Reshaping a nanobody against a helix-hairpin-helix domain

The starting design is a nanobody that rests against a helix and the neighboring loops of a helix-hairpin-helix DNA-binding motif class 1 domain-containing protein from Polyangiaceae. The structures here are models, and every verdict on binding is a prediction drawn from them, not a measurement.

The target, possibly one domain of the full protein: MLDGGIADAEVPATAVLPDGRVVLNLASAEDLRRLPGIGPTKAAGILALRMKLKRFRKIEDLRRVKGIGRRSLERLRPLCVVDPP

The starting nanobody: QVQLQESGGGLVQAGGSLRLSCAASGRTSGIYEMGWFRKAPGKEREFVAAIEWYGDSPYYADSVKGRFAFSRDNAKNTVYLQMNSLKPEDTAVYYCVAMALIRSPGKRHQFEKYWGQGTQVTVSS

Numbering runs sequentially along each chain, without an antibody scheme. The target's helical Met51 is surrounded by the binder's Glu33, Phe37, Ala50 and Met99, with Glu33 also forming a salt bridge to target Arg50. CDR2 reaches target Pro12 and Ser28, while CDR3 lies along target Lys54 and Arg55. Each variant is built on the current lead and compared with it.

What does Y59R do in CDR2, where Tyr59 leans on the target's helical Leu47? It underperforms in silico, and the model cannot place the binder reliably. A long, charged side chain may suit this nonpolar patch poorly.

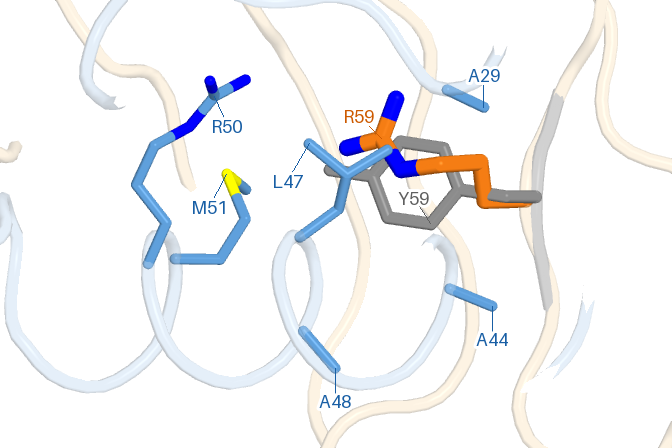
Y59R overlaid on the earlier pose near target Leu47 and Ala48, with the old side chain gray, the new one orange and target residues blue. These views use one predicted model apiece and draw its polar contacts as dashes; a bond that most other predictions lack is treated as absent in the text.

How about S29R+M99D? Ser29 in CDR1 grazes target Ile6 and Glu10, while Met99 in CDR3 rests against target Met51 and Lys54. The pair comes out behind in the prediction, with no dependable binding geometry. Both substitutions add charge, but Met99 has more packing to lose.

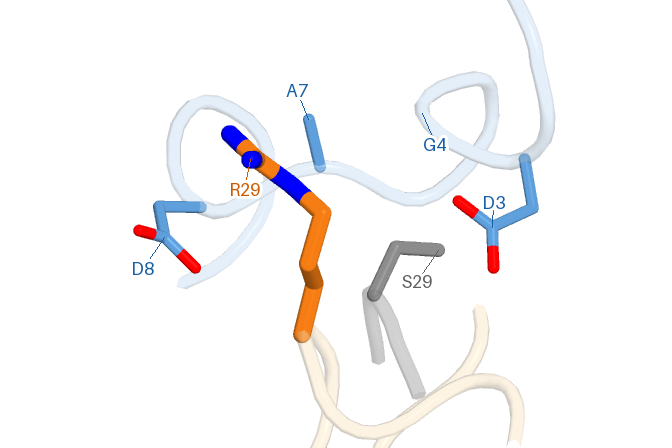
S29R with target Asp3, Gly4, Ala7 and Asp8.

Does I31N+Y54W change things? Ile31 in CDR1 brushes target Ile6, and Tyr54 in CDR2 touches target Pro12 and Ala13, hydrogen bonding to the Pro12 backbone. Predicted affinity is about the same, so the lead stays. The binder repositions, putting Trp54 against target Ser28 and Asn31 lightly against target residues 10 to 12. The tyrosine's hydrogen bond looks dispensable.

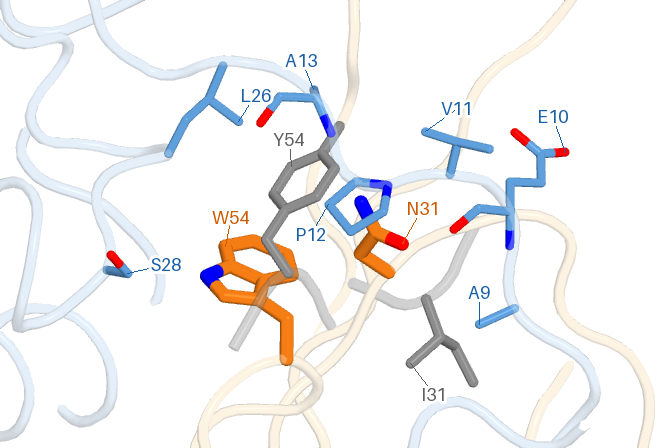
Y54W and I31N with target Glu10, Val11, Pro12 and Ser28.

What happens with M99D alone, replacing the methionine beside target Met51 and Lys54? Predicted affinity decreases, and the docking becomes uncertain. Despite the nearby lysine, this position probably needs nonpolar packing more than a negative charge, which could also account for the S29R+M99D result.

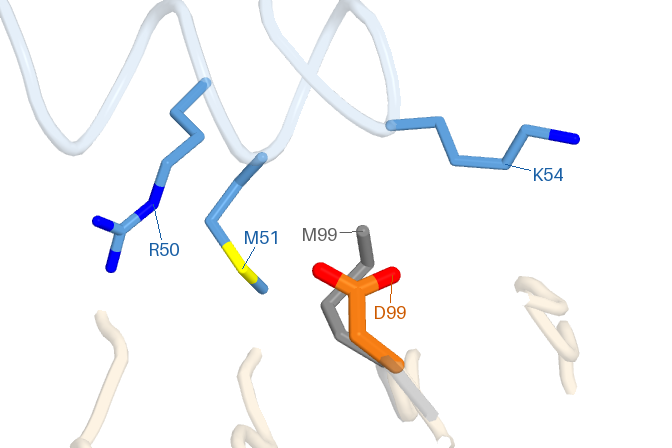
M99D overlaid on the earlier pose beside target Arg50, Met51 and Lys54.

Where does Y32E+L101Q land? Tyr32 in CDR1 skims target Asn25, and Leu101 in CDR3 skims target Pro12. The variant is expected to hurt binding and yields no trustworthy complex. Such light contacts explain little, though both substitutions remove hydrophobic surface that might support the binder's loops.

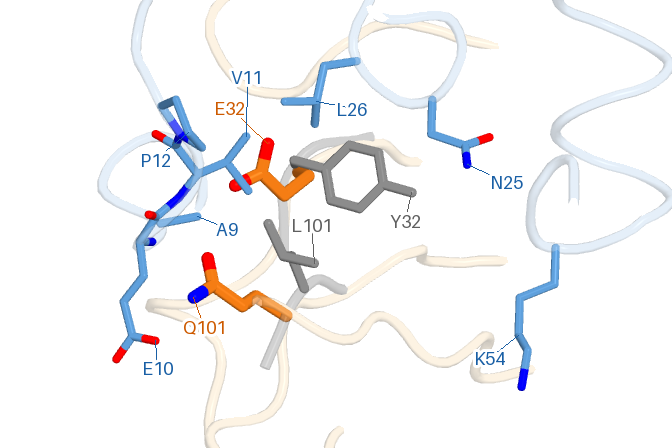
Y32E and L101Q overlaid on the earlier pose near target Pro12, Asn25 and Leu26.

What is the effect of K113W in CDR3? Lys113 hydrogen bonds to the backbone of target Met51 and Lys52 and lies against target Lys54. Tryptophan underperforms in silico, leaving the binder's placement unresolved. Lysine's flexible, positive tip probably suits the carbonyls at this helix end better than a rigid ring does.

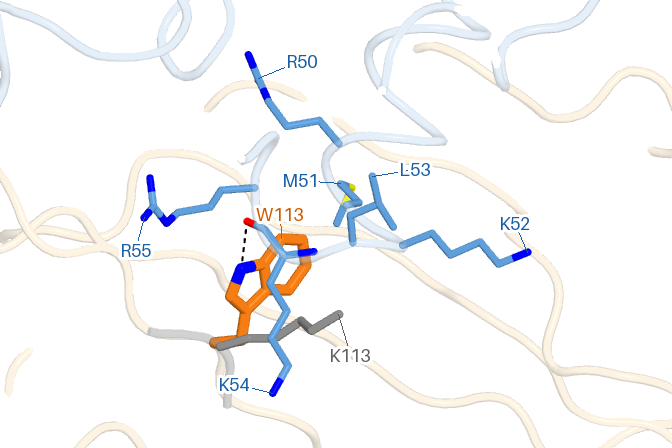
K113W with target Met51, Lys52 and Lys54.

How does E33D+D56G+K113Y fare? Glu33 in CDR1 pairs with target Arg50 and touches Met51, Asp56 in CDR2 has no lasting contact, and Lys113 binds the helix end. The variant comes out behind in the prediction, without a settled orientation. Shortening the acid and removing the lysine could each disturb a polar anchor, but their effects cannot be separated.

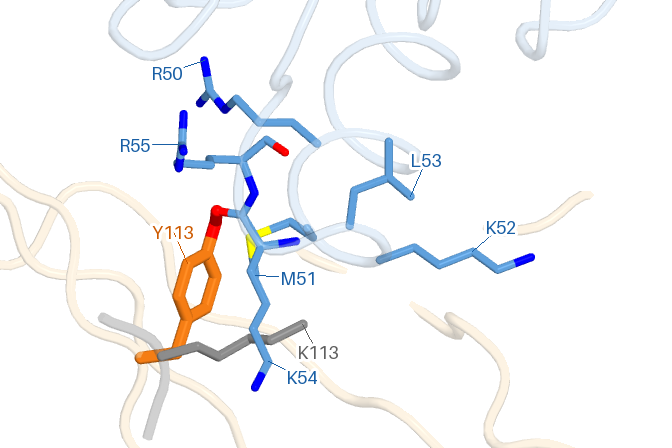
K113Y with target Arg50, Met51, Lys52 and Lys54.

What about I51P+D56P+Y59M, all in CDR2? Of the original residues, only Tyr59 keeps a target contact, with Leu47. Predicted affinity falls, and no convincing arrangement emerges. The prolines may distort the loop, so this says little about methionine itself.

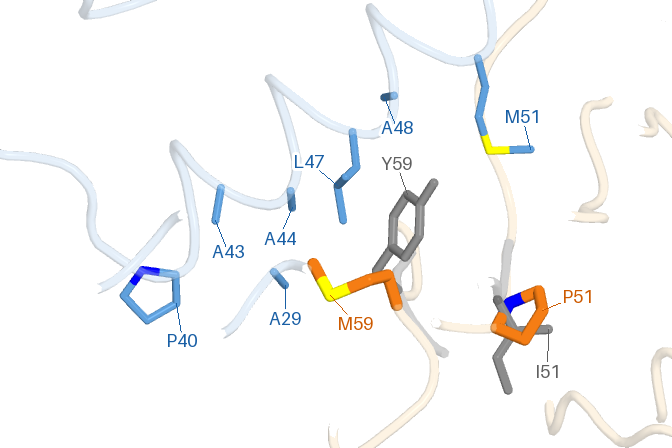
Y59M and I51P with target Ala44, Leu47, Ala48 and Met51.

Does G35S+L101I matter, given that Gly35 in CDR1 only grazes target Met51 and Leu101 only grazes target Pro12? It is expected to hurt, and the modeled complex is unreliable. The contacts offer no clear explanation, although serine might crowd the space around target Met51.

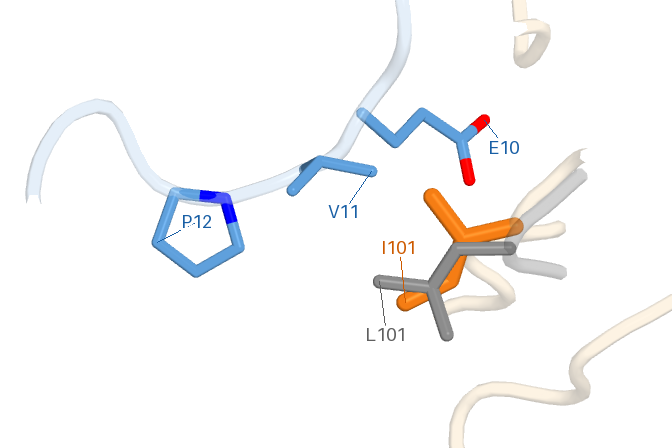
L101I overlaid on the earlier pose beside target Glu10, Val11 and Pro12.

What comes of E52D+G55I+F111Q? In CDR2, Glu52 touches target Ser28 and hydrogen bonds to the Ala29 backbone, while Gly55 makes no regular contact. Phe111 in CDR3 lies against target Asn25 and Arg55, with a backbone hydrogen bond to target Lys54. The variant underperforms in silico and cannot be docked with confidence. Losing the ring or the glycine's flexibility might be responsible, but nothing is isolated.

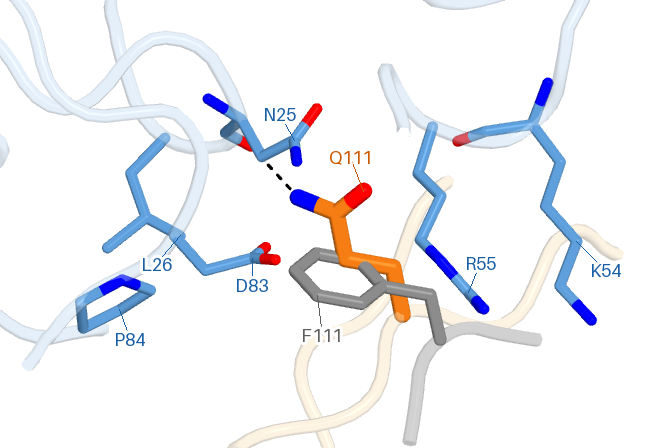
F111Q with target Asn25, Lys54, Arg55 and Asp83.

How does the interface take S29H+A50K+R103Y? Ser29 and CDR3's Arg103 both brush target Glu10, while Ala50 in CDR2 sits against target Met51. Predicted affinity decreases, and the binding mode is left in doubt. A lysine forced against that methionine is a plausible cause, though not a demonstrated one.

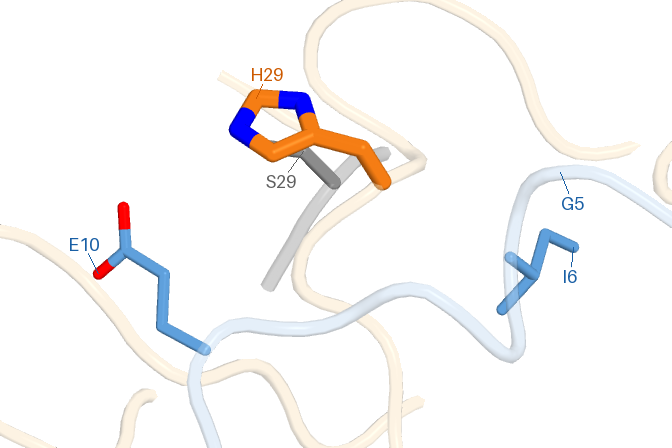
S29H overlaid on the earlier pose near target Gly5, Ile6 and Glu10.

Does Y54I+H109N make a difference? Tyr54 holds the target's Pro12 loop, and His109 in CDR3 touches target Pro84. The prediction is roughly level, and the lead is kept. Ile54 has no persistent partner, Asn109 still meets Pro84, and binder Tyr32 picks up target Leu26. Again, Tyr54 seems replaceable.

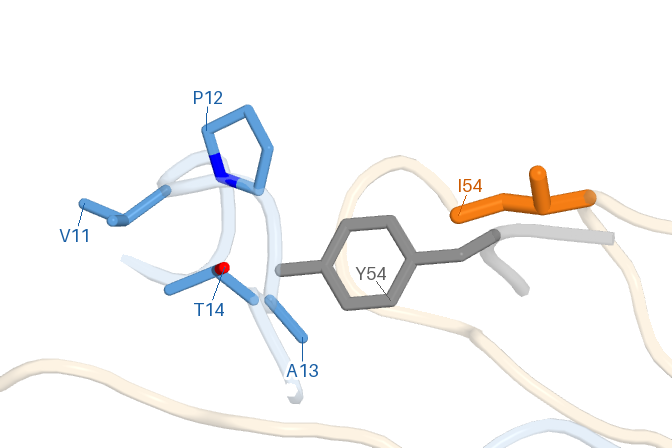
Y54I with target Val11, Pro12, Ala13 and Thr14.

What does G30P+V97F+F111Y bring? Gly30 in CDR1 skims target Ala9, Val97 in CDR3 skims target Met51, and Phe111 lies against target Asn25 and Arg55. The variant comes out behind in the prediction, with no secure placement. A stiffer loop, crowding near target Met51 or the added hydroxyl could each contribute.

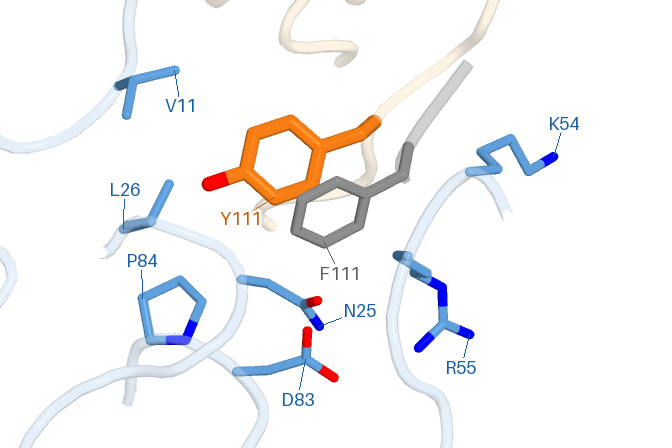
F111Y overlaid on the earlier pose with target Asn25, Lys54, Arg55 and Asp83.

And Y54K+K113Y, which alters the residues holding the target's Pro12 loop and its helix end? It is expected to hurt, and the model finds no reliable fit. Every variant that puts a ring at position 113 has fallen behind, making the loss of Lys113 the likelier cause.

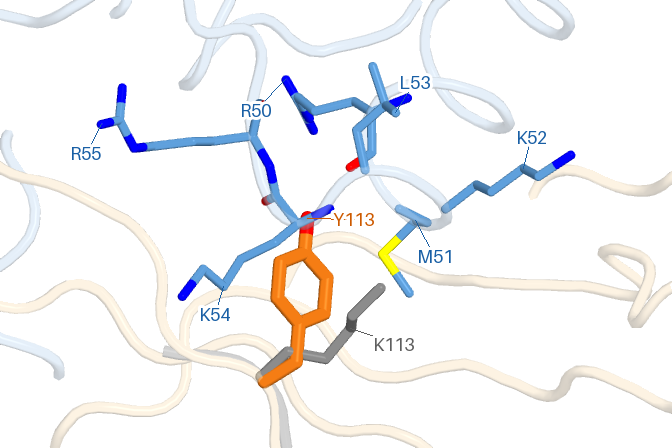
K113Y overlaid on the earlier pose beside target Met51, Lys52 and Lys54.

What happens with E52D+Y54K, where Glu52 meets target Ser28 and Ala29, and Tyr54 meets target Pro12 and Ala13? Predicted affinity increases, and this variant becomes the current lead. The binder settles differently: Asp52 retains the Ser28 contact and the hydrogen bond to Ala29, while binder Lys54 touches Ser28 and forms a salt bridge with target Asp31. A shorter acid and a complementary charge plausibly work together. Both substitutions appeared earlier in variants that fell behind, so their companions there may have masked their value.

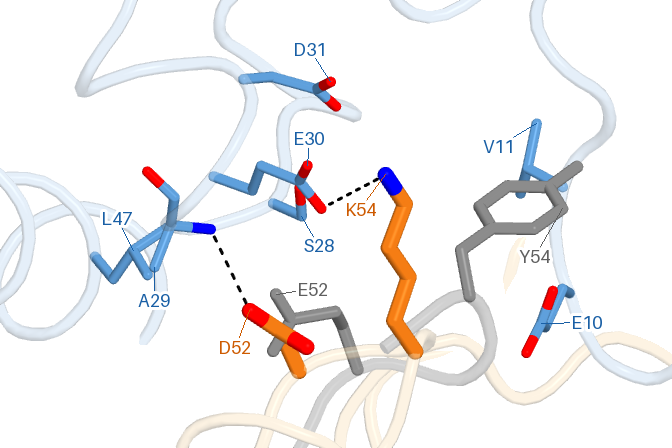
Y54K and E52D with target Ser28, Ala29, Glu30 and Asp31.

How does I31V+D52S compare? Ile31 now has no steady partner, while Asp52 engages target Ser28 and Ala29. The variant about ties in silico and is not carried forward. Ser52 keeps Ser28 but loses the hydrogen bond, and Val31 brushes target Val11. Binder Tyr32 gains target Leu26, while Phe111 loses it and Phe37 loses target Lys52. Position 52 apparently does not require a charge.

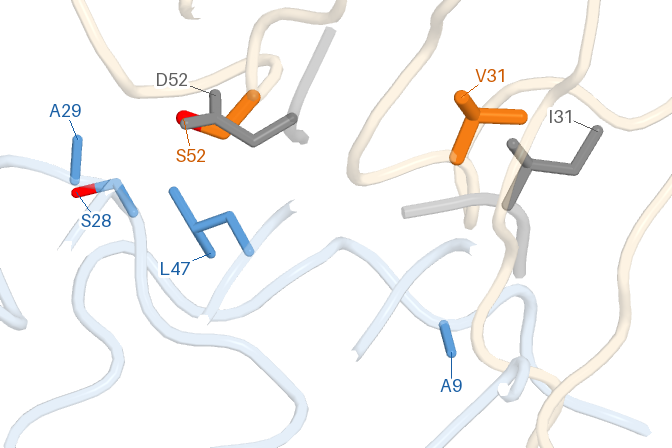
D52S and I31V with target Ala9, Ser28, Ala29 and Leu47.

What does Y59A do, now that Tyr59 spans target Ala44, Leu47 and Ala48? It outperforms the current lead by a wide margin in silico and replaces it. Ala59 touches only Ala44, but the binder moves: Tyr32 gains target Leu26, Phe47 gains target Lys52, and Asp52 gains target Leu47, although Lys113 gives up its hydrogen bond to target Lys52. Removing bulk probably lets the surrounding surface fit more closely, something the long arginine and methionine would not have offered.

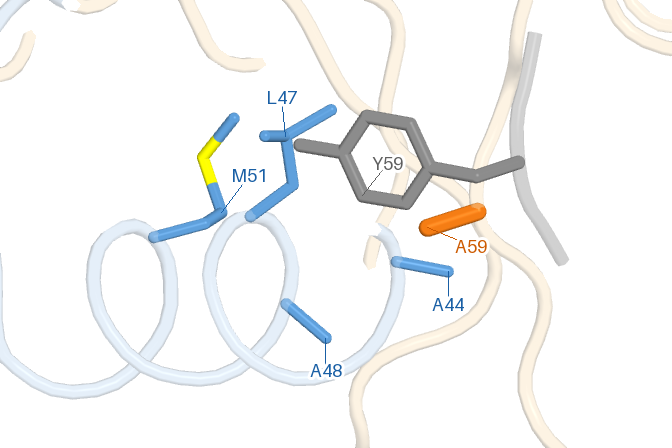
Y59A with target Ala44, Leu47, Ala48 and Met51.

How does M99L+R103T+H109Y play out in CDR3? Met99 rests against target Met51 and Lys54, Arg103 grazes target Glu10, and His109 touches target Pro84. The variant comes out ahead in the prediction and becomes the current lead. Leu99 adds target Arg50 to its contacts, Tyr109 adds a hydrogen bond to the Pro84 backbone, and Thr103 has no consistent partner. As the binder adjusts, Tyr32 reaches target Arg50 and Glu33 reaches target Leu47, while Phe111 lets go of target Leu26 and Pro84. Leucine's nonpolar fit and tyrosine's hydroxyl may both help, but the credit cannot be divided.

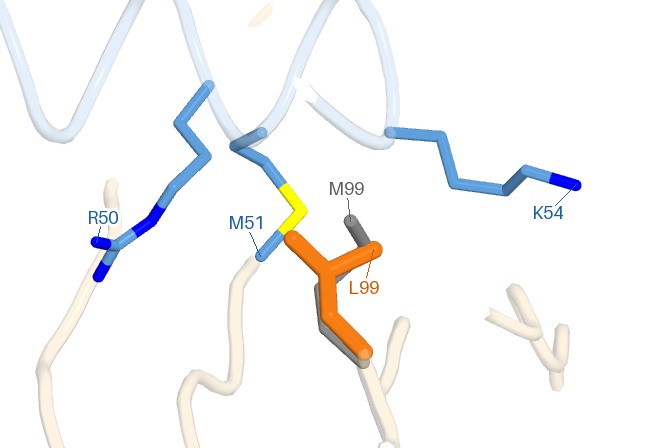
M99L with target Arg50, Met51 and Lys54.

What about D52E, restoring glutamate where Asp52 touches target Ser28 and Leu47 and hydrogen bonds to Ala29? Predicted affinity decreases sharply. Glu52 keeps Ser28 and Ala29 but loses Leu47, and the binder is displaced. Lys113 regains its bond to target Lys52, yet Tyr32, Glu33 and Trp53 lose target Arg50, Leu47 and Pro12, respectively. With the charge unchanged, the extra length is the likely problem, consistent with short serine being tolerated earlier.

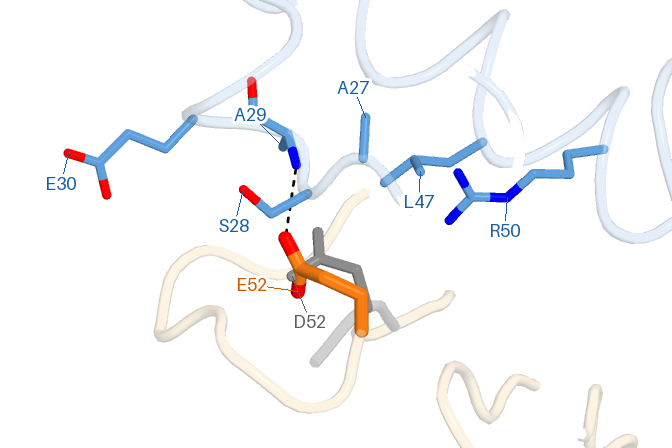
D52E with target Ser28, Ala29, Leu47 and Arg50.

The best design overall carries E52D+Y54K+Y59A+M99L+R103T+H109Y. It is predicted to bind far better than the start, with a confidently modeled interface.

Its sequence: QVQLQESGGGLVQAGGSLRLSCAASGRTSGIYEMGWFRKAPGKEREFVAAIDWKGDSPAYADSVKGRFAFSRDNAKNTVYLQMNSLKPEDTAVYYCVALALITSPGKRYQFEKYWGQGTQVTVSS

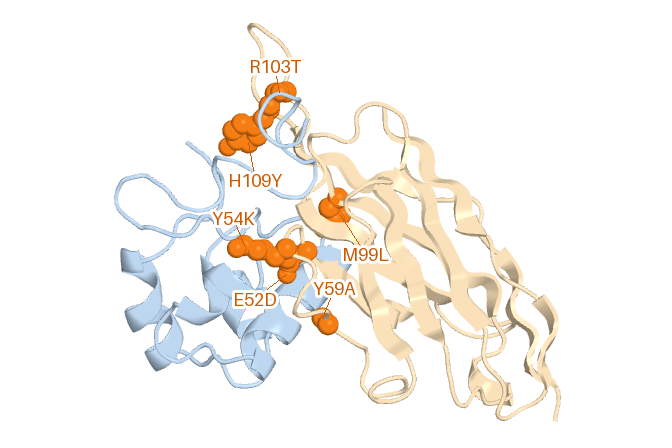
The final complex, with the target pale blue, the binder pale orange and side chains that differ from the start as orange spheres.

For this target, the predictions favor a nonpolar cradle around its Met51, built from binder Phe37, Phe47, Ala50, Val97 and Leu99, with Glu33 pairing with target Arg50. They favor keeping Lys113 at the helix end and aromatic residues at binder positions 32, 53, 109 and 111 against the target's loops, though those rings were not tested individually. Binder Lys54 suits the acidic patch, pairing with target Glu30 in the final model.

The clearest preferences concern size: a short side chain at binder position 52, beside target Ser28 and Ala29, and alanine at 59, facing target Ala44. The predictions argue against glutamate at 52 in this fit, long or bulky residues at 59, aspartate at 99 and rings at 113.